# Editing a nanobody against a Corynebacterium HipA family toxin

The starting design was a 124-residue nanobody that sat mainly through its CDR3 loop on a patch of helices and loops in the target, a type II toxin-antitoxin system HipA family toxin from Corynebacterium. All structures and outcomes here were computed, not measured in an assay.

Target sequence: MENEAACYQLLTKNKLRIELSKVEVLHDKHGRSRLLVHRFDRTPKGKIPVEDAGQVLGIWPADKYLVSYEDIAQALTKVCASPILATRNLAFQIAVAWLSGNGDLHAKNISIINKGRGFEISPIYDIPSTAVYGDTTMALEIQGSKKDLSQKKFLKFCTSIGLPEKTAMSVANAALLATENAAETILASGNFDTRMNRDLARVLKHRRSAWGA

Starting design: QVQLQESGGGLVQAGGSLRLSCTVSGRTSSRYSLGWFRQAAGKGREFVAAMTWSSGSSYHTDSVKGRFTISKDSAKNTMYLQMNSLKPEDTAVYYCAHNPIPIASILELLYDNWGQGTQVTVSS

Computed backbone of the complex, before any changes:
């Protein structure tokens, strides 16, 4: 919970101004903390239509790990009002997940919302770092692998889903900037042992280096 | 370009069986899925069954589960729908459909190419 709160804090200043779910850190009367995530599909006027990527793909819940990010992007281009904006924002989520060590970006953690102007990608949600606990892969395949997502592979992914190279580079740069202090921010969020500290810092430094940082 | 050719429809008495075929041409890889949909007179088109081509994994709507079986012959690039214990309410035009996403889906809008349909009529 504290880990995820740190990841939300990390992303509050992303340069693409991609929306995040609103969160609060609450403390009970014993001083224990928990993360309250406000639902982005609830307003004083009622519910807003939301579908996760598994629903958009029309797949069974058991298959949520069998799709690739390319498959999700294809479905988004068919259902969203602005295919380029939806795929750009998906690409940003993927880049940030890699550069912050979030291995849980699967089909149920990517959603679309219809605020009355057609479907668009929802605010970002459910973004813990799993790499601090030793889970260092992406949840789904990208360019045929869950590992070793270089900037070159990321740009090939973006091109394969219809993003112009200039847009893809803008996304990559925005993700690098947003995650600049990821290791420090995540490690400050809890009591991690010496091995976890070293391993997370090493993993994220390596990933950023592969993206030219 | 993907092309789909259905066959095997016809008239059958209740309790009988039919096997529909759908032959796919124009694909160079196994990364796709195929579906069967049906449309009864005066109704919208509805999902019947679908298959992930590479794995053969399949799904059926509840109303046909246990009566219909989807299968394939990879050498002939052909998907089959074996329909047993047919009921009058199974009467419809049956369509084969292609989905470039290689996971079977219940969602009609994801299917980009459709066959012309084959009539299945179940009497009595």
């Amino acid at each position: 919970m504290e880990n995820e709160a740190a990841c939300y804090q990390l992303l509050t200043k992303n340069k693409l101004r991609i929306e995040l779910s609103k969160v609060e850190v609450l403390h009970d009367k014993h001083g224990r903390s928990r993360l309250l995530v406000h639902r982005f599909d609830r307003t004083p006027k009622g519910k807003i239509p939301v579908e996760d990527a598994g629903q958009v793909l029309g797949i069974w819940p058991a298959d949520k790990y069998l799709v690739s990010y390319e498959d999700i992007a294809q479905a988004l281009t068919k259902v969203c009002a602005s295919p380029i904006l939806a795929t750009r924002n998906l690409a940003f989520q993927i880049a940030v997940a890699w550069l912050s060590g979030n291995g849980d970006l699967h089909a149920k953690n990517i959603s679309i919302i219809n605020k009355g102007r057609g479907f668009e990608i929802s605010p970002i949600y459910d973004i813990p770092s799993t790499a601090v606990y030793g889970d260092t892969t992406m949840a789904l395949e990208i360019q045929g692998s869950k590992k070793d997502l270089s900037q070159k592979k990321f740009l090939k992914f973006c091109t394969s889903i219809g993003l112009p190279e200039k847009t893809a580079m803008s996304v990559a740069n925005a993700a690098l900037l947003a995650t600049e202090n990821a290791a420090e921010t995540i490690l400050a969020s809890g009591n991690f042992d010496t091995r976890m500290n070293r391993d997370l810092a090493r993993v994220l430094k390596h990933r950023r280096s592969a993206w030219g940082a | 370009q993907v092309q789909l050719q259905e066959s095997g429809g016809g008239l059958v008495q209740a309790g009988g069986s039919l096997r529909l075929s759908c032959t796919v041409s124009g694909r160079t890889s196994s990364r796709y899925s195929l579906g069967w949909f049906r449309q009864a007179a005066g109704k919208g088109r509805e999902f019947v069954a679908a298959m992930t081509w590479s794995s053969g994994s399949s799904y059926h709507t509840d109303s046909v589960k246990g009566r219909f079986t989807i299968s394939k012959d990879s050498a002939k690039n052909t998907m089959y729908l074996q329909m047993n214990s047919l009921k009058p309410e199974d009467t419809a035009v049956y369509y084969c459909a292609h989905n470039p996403i290689p996971i079977a889906s219940i969602l009609e809008l994801l299917y980009d190419n459709w066959g012309q349909g084959t009539q299945v009529t179940v009497s009595s």

Numbering runs sequentially along each chain, with no antibody scheme. In the binder's CDR3, Ile101 and Leu110 rested against target Leu57 and nearby helical residues, while Ile103 covered target Ile59, Leu66 and Val67. Binder Ser105, Ile106 and Leu107 followed the target stretch from Leu57 to Trp60. From CDR2, Tyr59 lay against target Trp60 and hydrogen-bonded to target Asp63.

## 1. L110I

L110I probably left the binder holding the target less tightly, by the prediction. Binder Leu110 had packed against target Leu57 and Ala75, with a hydrogen bond from its backbone to target Lys78. The isoleucine design could not be placed reliably, so it is only an inference that branching closer to the backbone spoiled the fit. The starting design was kept.

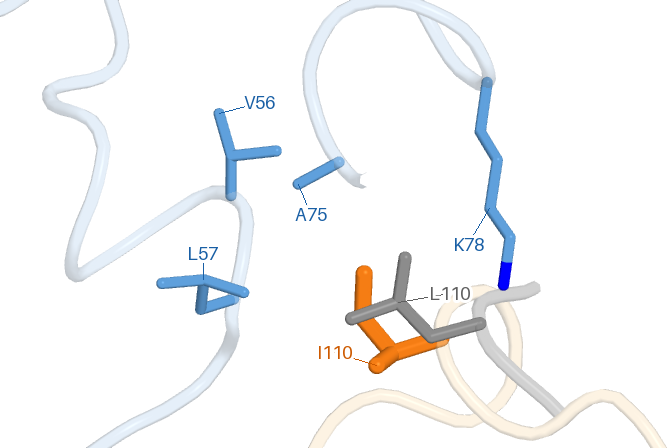
L110I, with the old side chain in gray, the new one in orange, and target Val56, Leu57, Ala75 and Lys78 in blue. Each close-up shows one of several predicted models, with close polar atoms joined by dashes; some don't hold up in repeat predictions, and the text doesn't count them.

## 2. S57R

S57R made the nanobody bind better in the model. Ser57 in the binder's CDR2 had made no consistent contact, whereas arginine formed a salt bridge with target Asp63. Its length and positive charge likely put an idle position to use. This became the best design so far, and S57R was carried forward.

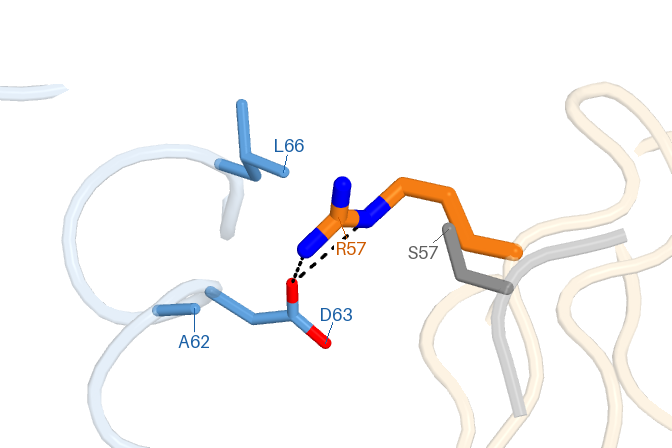
S57R beside target Ala62, Asp63 and Leu66.

## 3. I101L

The I101L variant was predicted to bind far worse than the best design so far. Binder Ile101 had nestled against target Leu57, Asp71, Gln74 and Ala75. Leucine gave no trustworthy pose to compare, but since it matches isoleucine in size and greasiness, shape presumably mattered. Ile101 stayed.

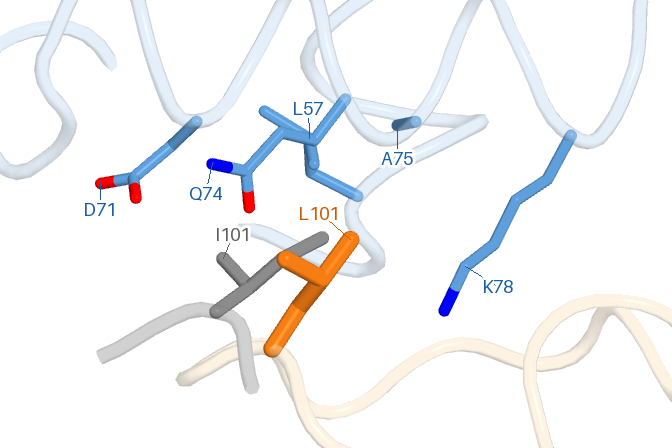
I101L with target Leu57, Asp71, Gln74, Ala75 and Lys78.

## 4. L109R

L109R left the nanobody about as good a predicted binder as before. Leu109 in CDR3 had only grazed target Lys78 and Val79. Arginine packed against Val79 and formed a salt bridge with target Glu51, but the cost of ordering and desolvating it may have cancelled the gain. The edit was not kept.

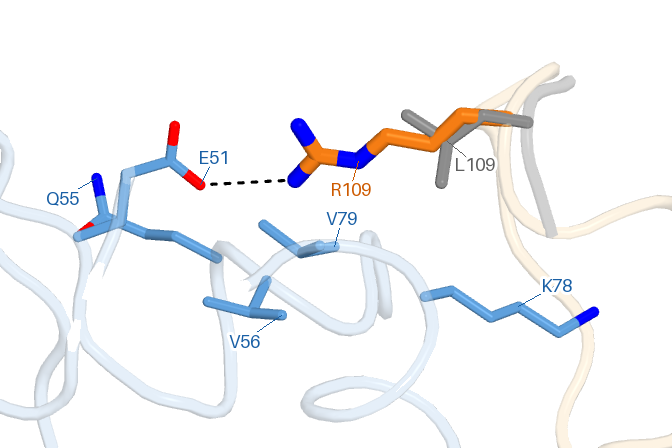
L109R near target Glu51, Lys78 and Val79.

## 5. S105W

S105W was expected to weaken the complex greatly. The binder's small Ser105 had hydrogen-bonded to the backbone of target Leu57 and Gly58. No reliable pose emerged with tryptophan, whose ring was plausibly too bulky so close to the target's main chain. Serine was retained.

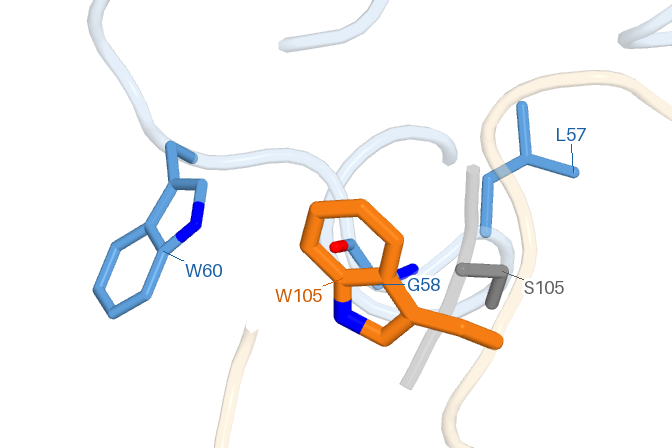
S105W alongside target Leu57, Gly58 and Trp60.

## 6. P100G

P100G probably loosened binding, as modelled. Proline and glycine at this CDR3 position both just brushed target Gln74. Elsewhere, binder Ile103 lost its packing against target Asp63, and binder Ser105 lost its hydrogen bond to the target Gly58 backbone. Glycine's flexibility may have unsettled the loop, and the edit was dropped.

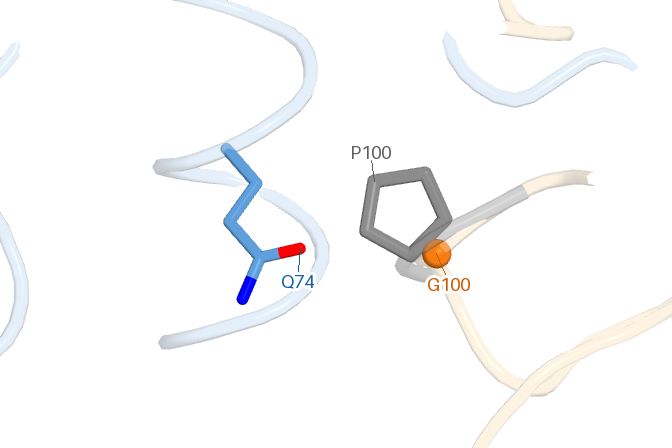
P100G next to target Gln74.

## 7. I106R

I106R improved computed binding. Arginine kept binder Ile106's backbone-to-backbone hydrogen bond with target Gly58 and its packing against Gly58 and Trp60, and added hydrogen bonds to the target backbone at Gly58 and Ile59. Its aliphatic stem and polar tip apparently did both jobs, outweighing the loss of binder Ser105's bond to target Gly58. I106R joined S57R in the best design so far.

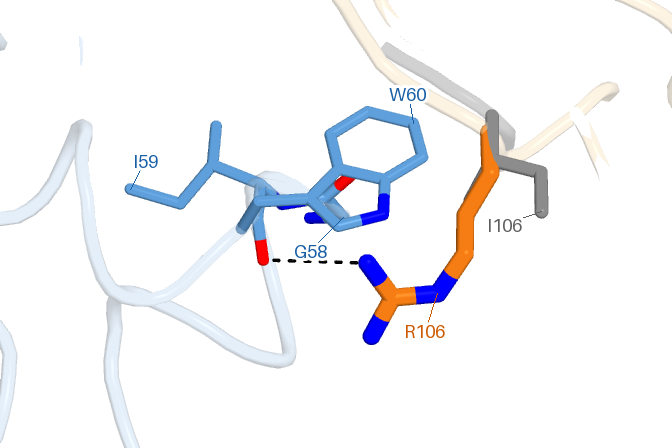
I106R with target Gly58, Ile59 and Trp60.

## 8. S105Q

The S105Q variant bound far worse in the prediction. Like serine, glutamine hydrogen-bonded to the backbone of target Leu57, and it also packed against that residue. However, binder Ile101 lost contact with target Leu57 and Ala75, and binder Arg57 with target Leu66. Taken with the tryptophan result, this suggested that extra bulk here disturbed how the binder sat. Ser105 stayed.

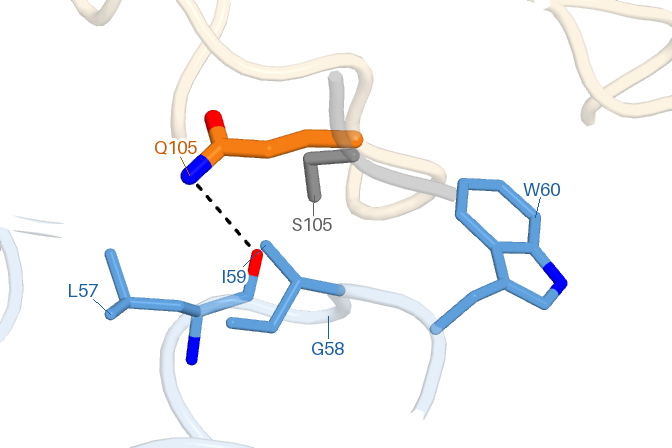
S105Q beside target Leu57, Gly58, Ile59 and Trp60.

## 9. L107N

L107N left the nanobody a stronger predicted binder. Binder Leu107 had leaned on target Gly58, while asparagine hydrogen-bonded to the backbone of target Val56. An amide likely suited this accessible main chain better than a hydrocarbon did. The best design so far now carried S57R/I106R/L107N.

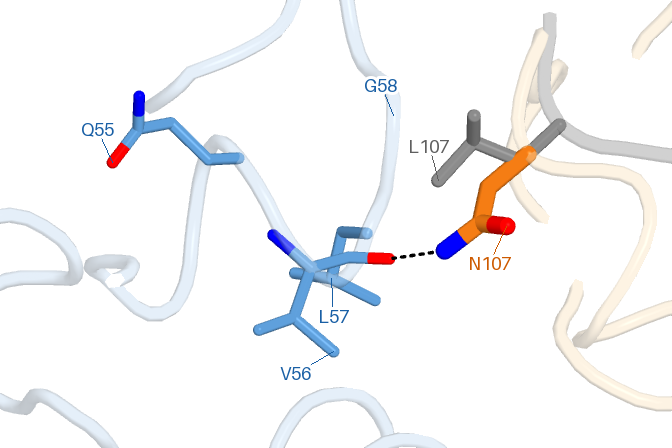
L107N near target Gln55, Val56, Leu57 and Gly58.

## 10. Y59L

Y59L was expected to make the complex much weaker. Binder Tyr59 had packed against target Trp60 and Asp63 and hydrogen-bonded to the latter, but leucine only skimmed target Gly58 and Trp60. The binder's framework Phe47 and its Arg106 also came off Trp60, and binder Ile103 came off Asp63. Leucine seemingly lacked the reach and polar tip to hold this cluster together, and was not kept.

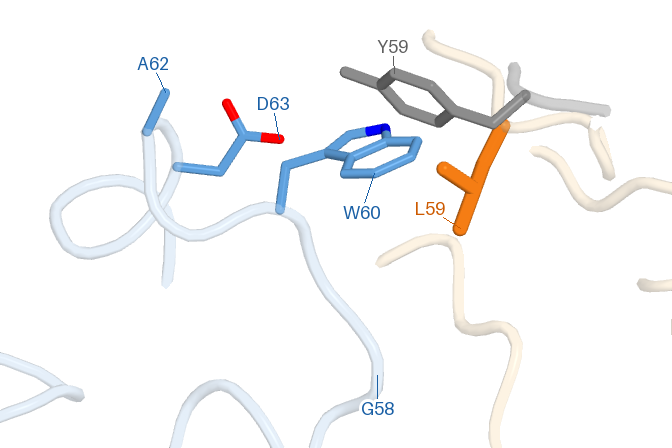
Y59L with target Gly58, Trp60, Ala62 and Asp63.

## 11. P100D

P100D probably left modelled binding about as tight as before. Binder Pro100 had lightly touched target Gln74, and aspartate did the same with Gln74 and Lys78. Binder Asn99 gained a hydrogen bond and binder Asp112 a salt bridge, both to target Lys78, while binder Ile103 picked up target Leu66. The contacts did not explain why these gains brought no benefit. Proline was retained, though it appeared replaceable.

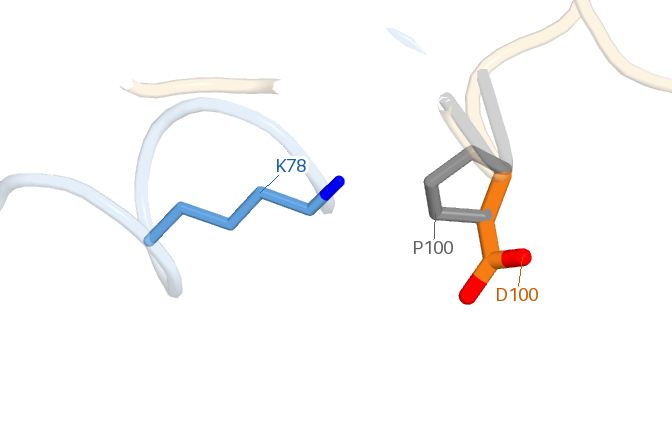
P100D next to target Lys78.

## 12. Y59F

Y59F made predicted binding far worse. Phenylalanine still lay against target Trp60 but lost tyrosine's packing and hydrogen bond with target Asp63. Binder Arg57 also left target Leu66, although binder Arg106 gained a hydrogen bond to the target Gly58 backbone that the best design so far lacked. Because only the hydroxyl was removed, its bond to Asp63 looked important. The edit was dropped.

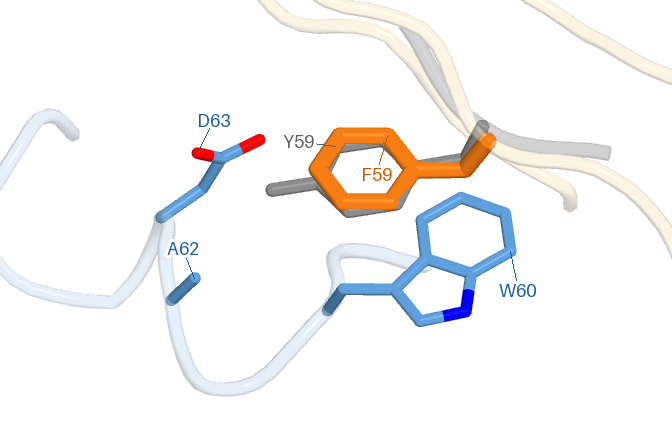
Y59F beside target Trp60, Ala62 and Asp63.

## 13. Y59M

The Y59M variant was computed to bind much more poorly. Methionine reached target Trp60 but replaced neither of tyrosine's contacts with target Asp63. Binder Phe47 lost its packing against Trp60, as did binder Ile103 against Asp63. Hydrophobic contact alone again seemed insufficient, so tyrosine stayed.

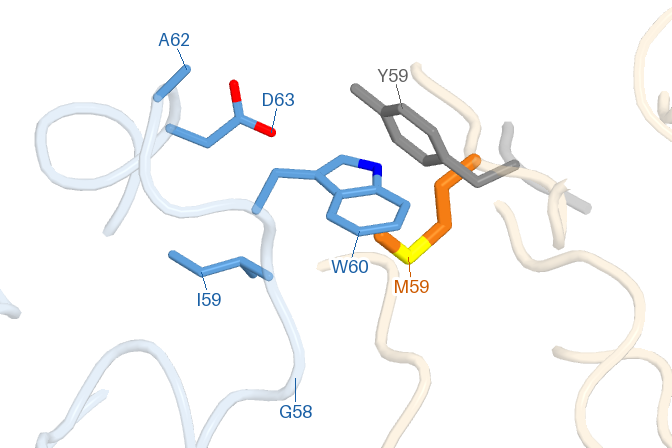
Y59M with target Gly58, Ile59, Trp60, Ala62 and Asp63.

## 14. Y59D

Y59D left the nanobody a far weaker binder in the model. Aspartate traded all of tyrosine's contacts for a hydrogen bond to target Trp60. Binder Phe47, Arg57 and Ile101 lost their packing against target Trp60, Leu66 and Leu57 respectively, though binder Ile103 gained contact with Leu57. A short carboxylate presumably could neither cover the tryptophan ring nor partner the target's acidic Asp63. The edit was not kept.

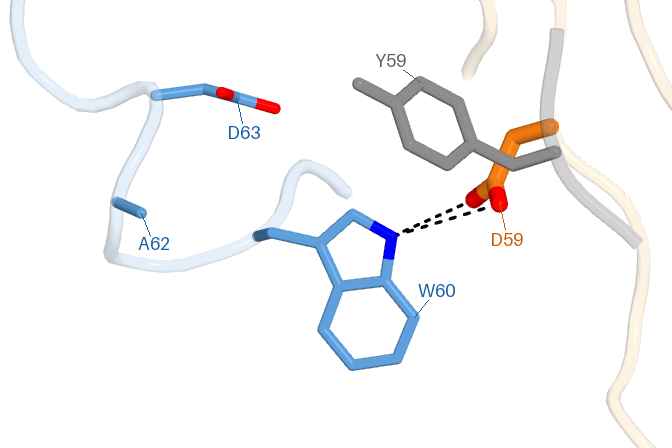
Y59D near target Trp60, Ala62 and Asp63.

## 15. I103E

I103E was expected to weaken the complex. Binder Ile103 had packed against target Ile59, Asp63 and Val67. Glutamate touched target Leu66 and Val67 but brought its negative charge close to Asp63, and binder Arg57 lost contact with Leu66. Repulsion in a largely hydrophobic spot likely outweighed a new salt bridge between binder Arg31 and target Asp71. Isoleucine was retained.

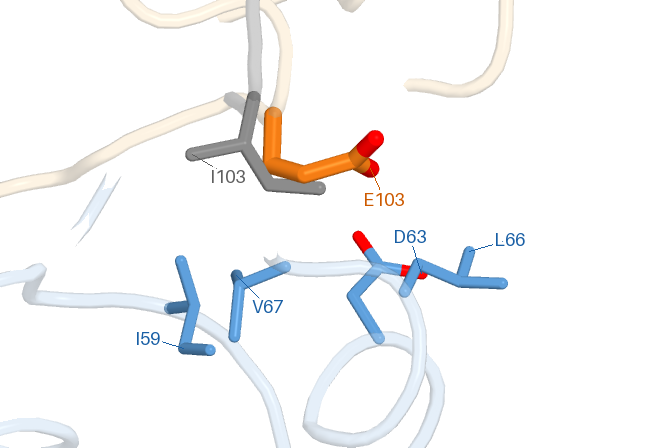
I103E with target Ile59, Asp63, Leu66 and Val67.

## The resulting design and what the target wants

The best design overall was S57R/I106R/L107N, predicted to bind far better than the start, with a confidently modelled interface.

Final design: QVQLQESGGGLVQAGGSLRLSCTVSGRTSSRYSLGWFRQAAGKGREFVAAMTWSSGRSYHTDSVKGRFTISKDSAKNTMYLQMNSLKPEDTAVYYCAHNPIPIASRNELLYDNWGQGTQVTVSS

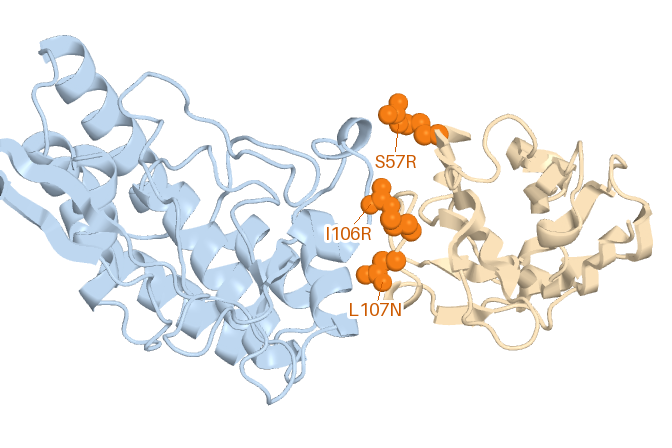
The whole final complex, with the target in pale blue, the binder in pale orange and the S57R/I106R/L107N side chains as orange spheres.

Around target Trp60 and Asp63, the predictions favor tyrosine at binder position 59, supplying both a ring and a hydroxyl, supported by binder Phe47 and a long positive side chain at 57. On the neighboring hydrophobic surface, they favor keeping binder Ile101, Ile103 and Leu110. Along the target backbone from Val56 to Ile59, they favor hydrogen-bonding side chains on the binder: a small serine at 105, arginine at 106 and asparagine at 107.

They argue against replacing binder Tyr59, adding bulk at 105, placing an acid at 103 or glycine at 100, and even exchanging leucine and isoleucine at 101 or 110. Extra salt bridges to target Glu51 or Lys78 came with no predicted gain, so the modelled priority is a close fit and well-matched hydrogen bonds and charge from target Val56 to Asp63.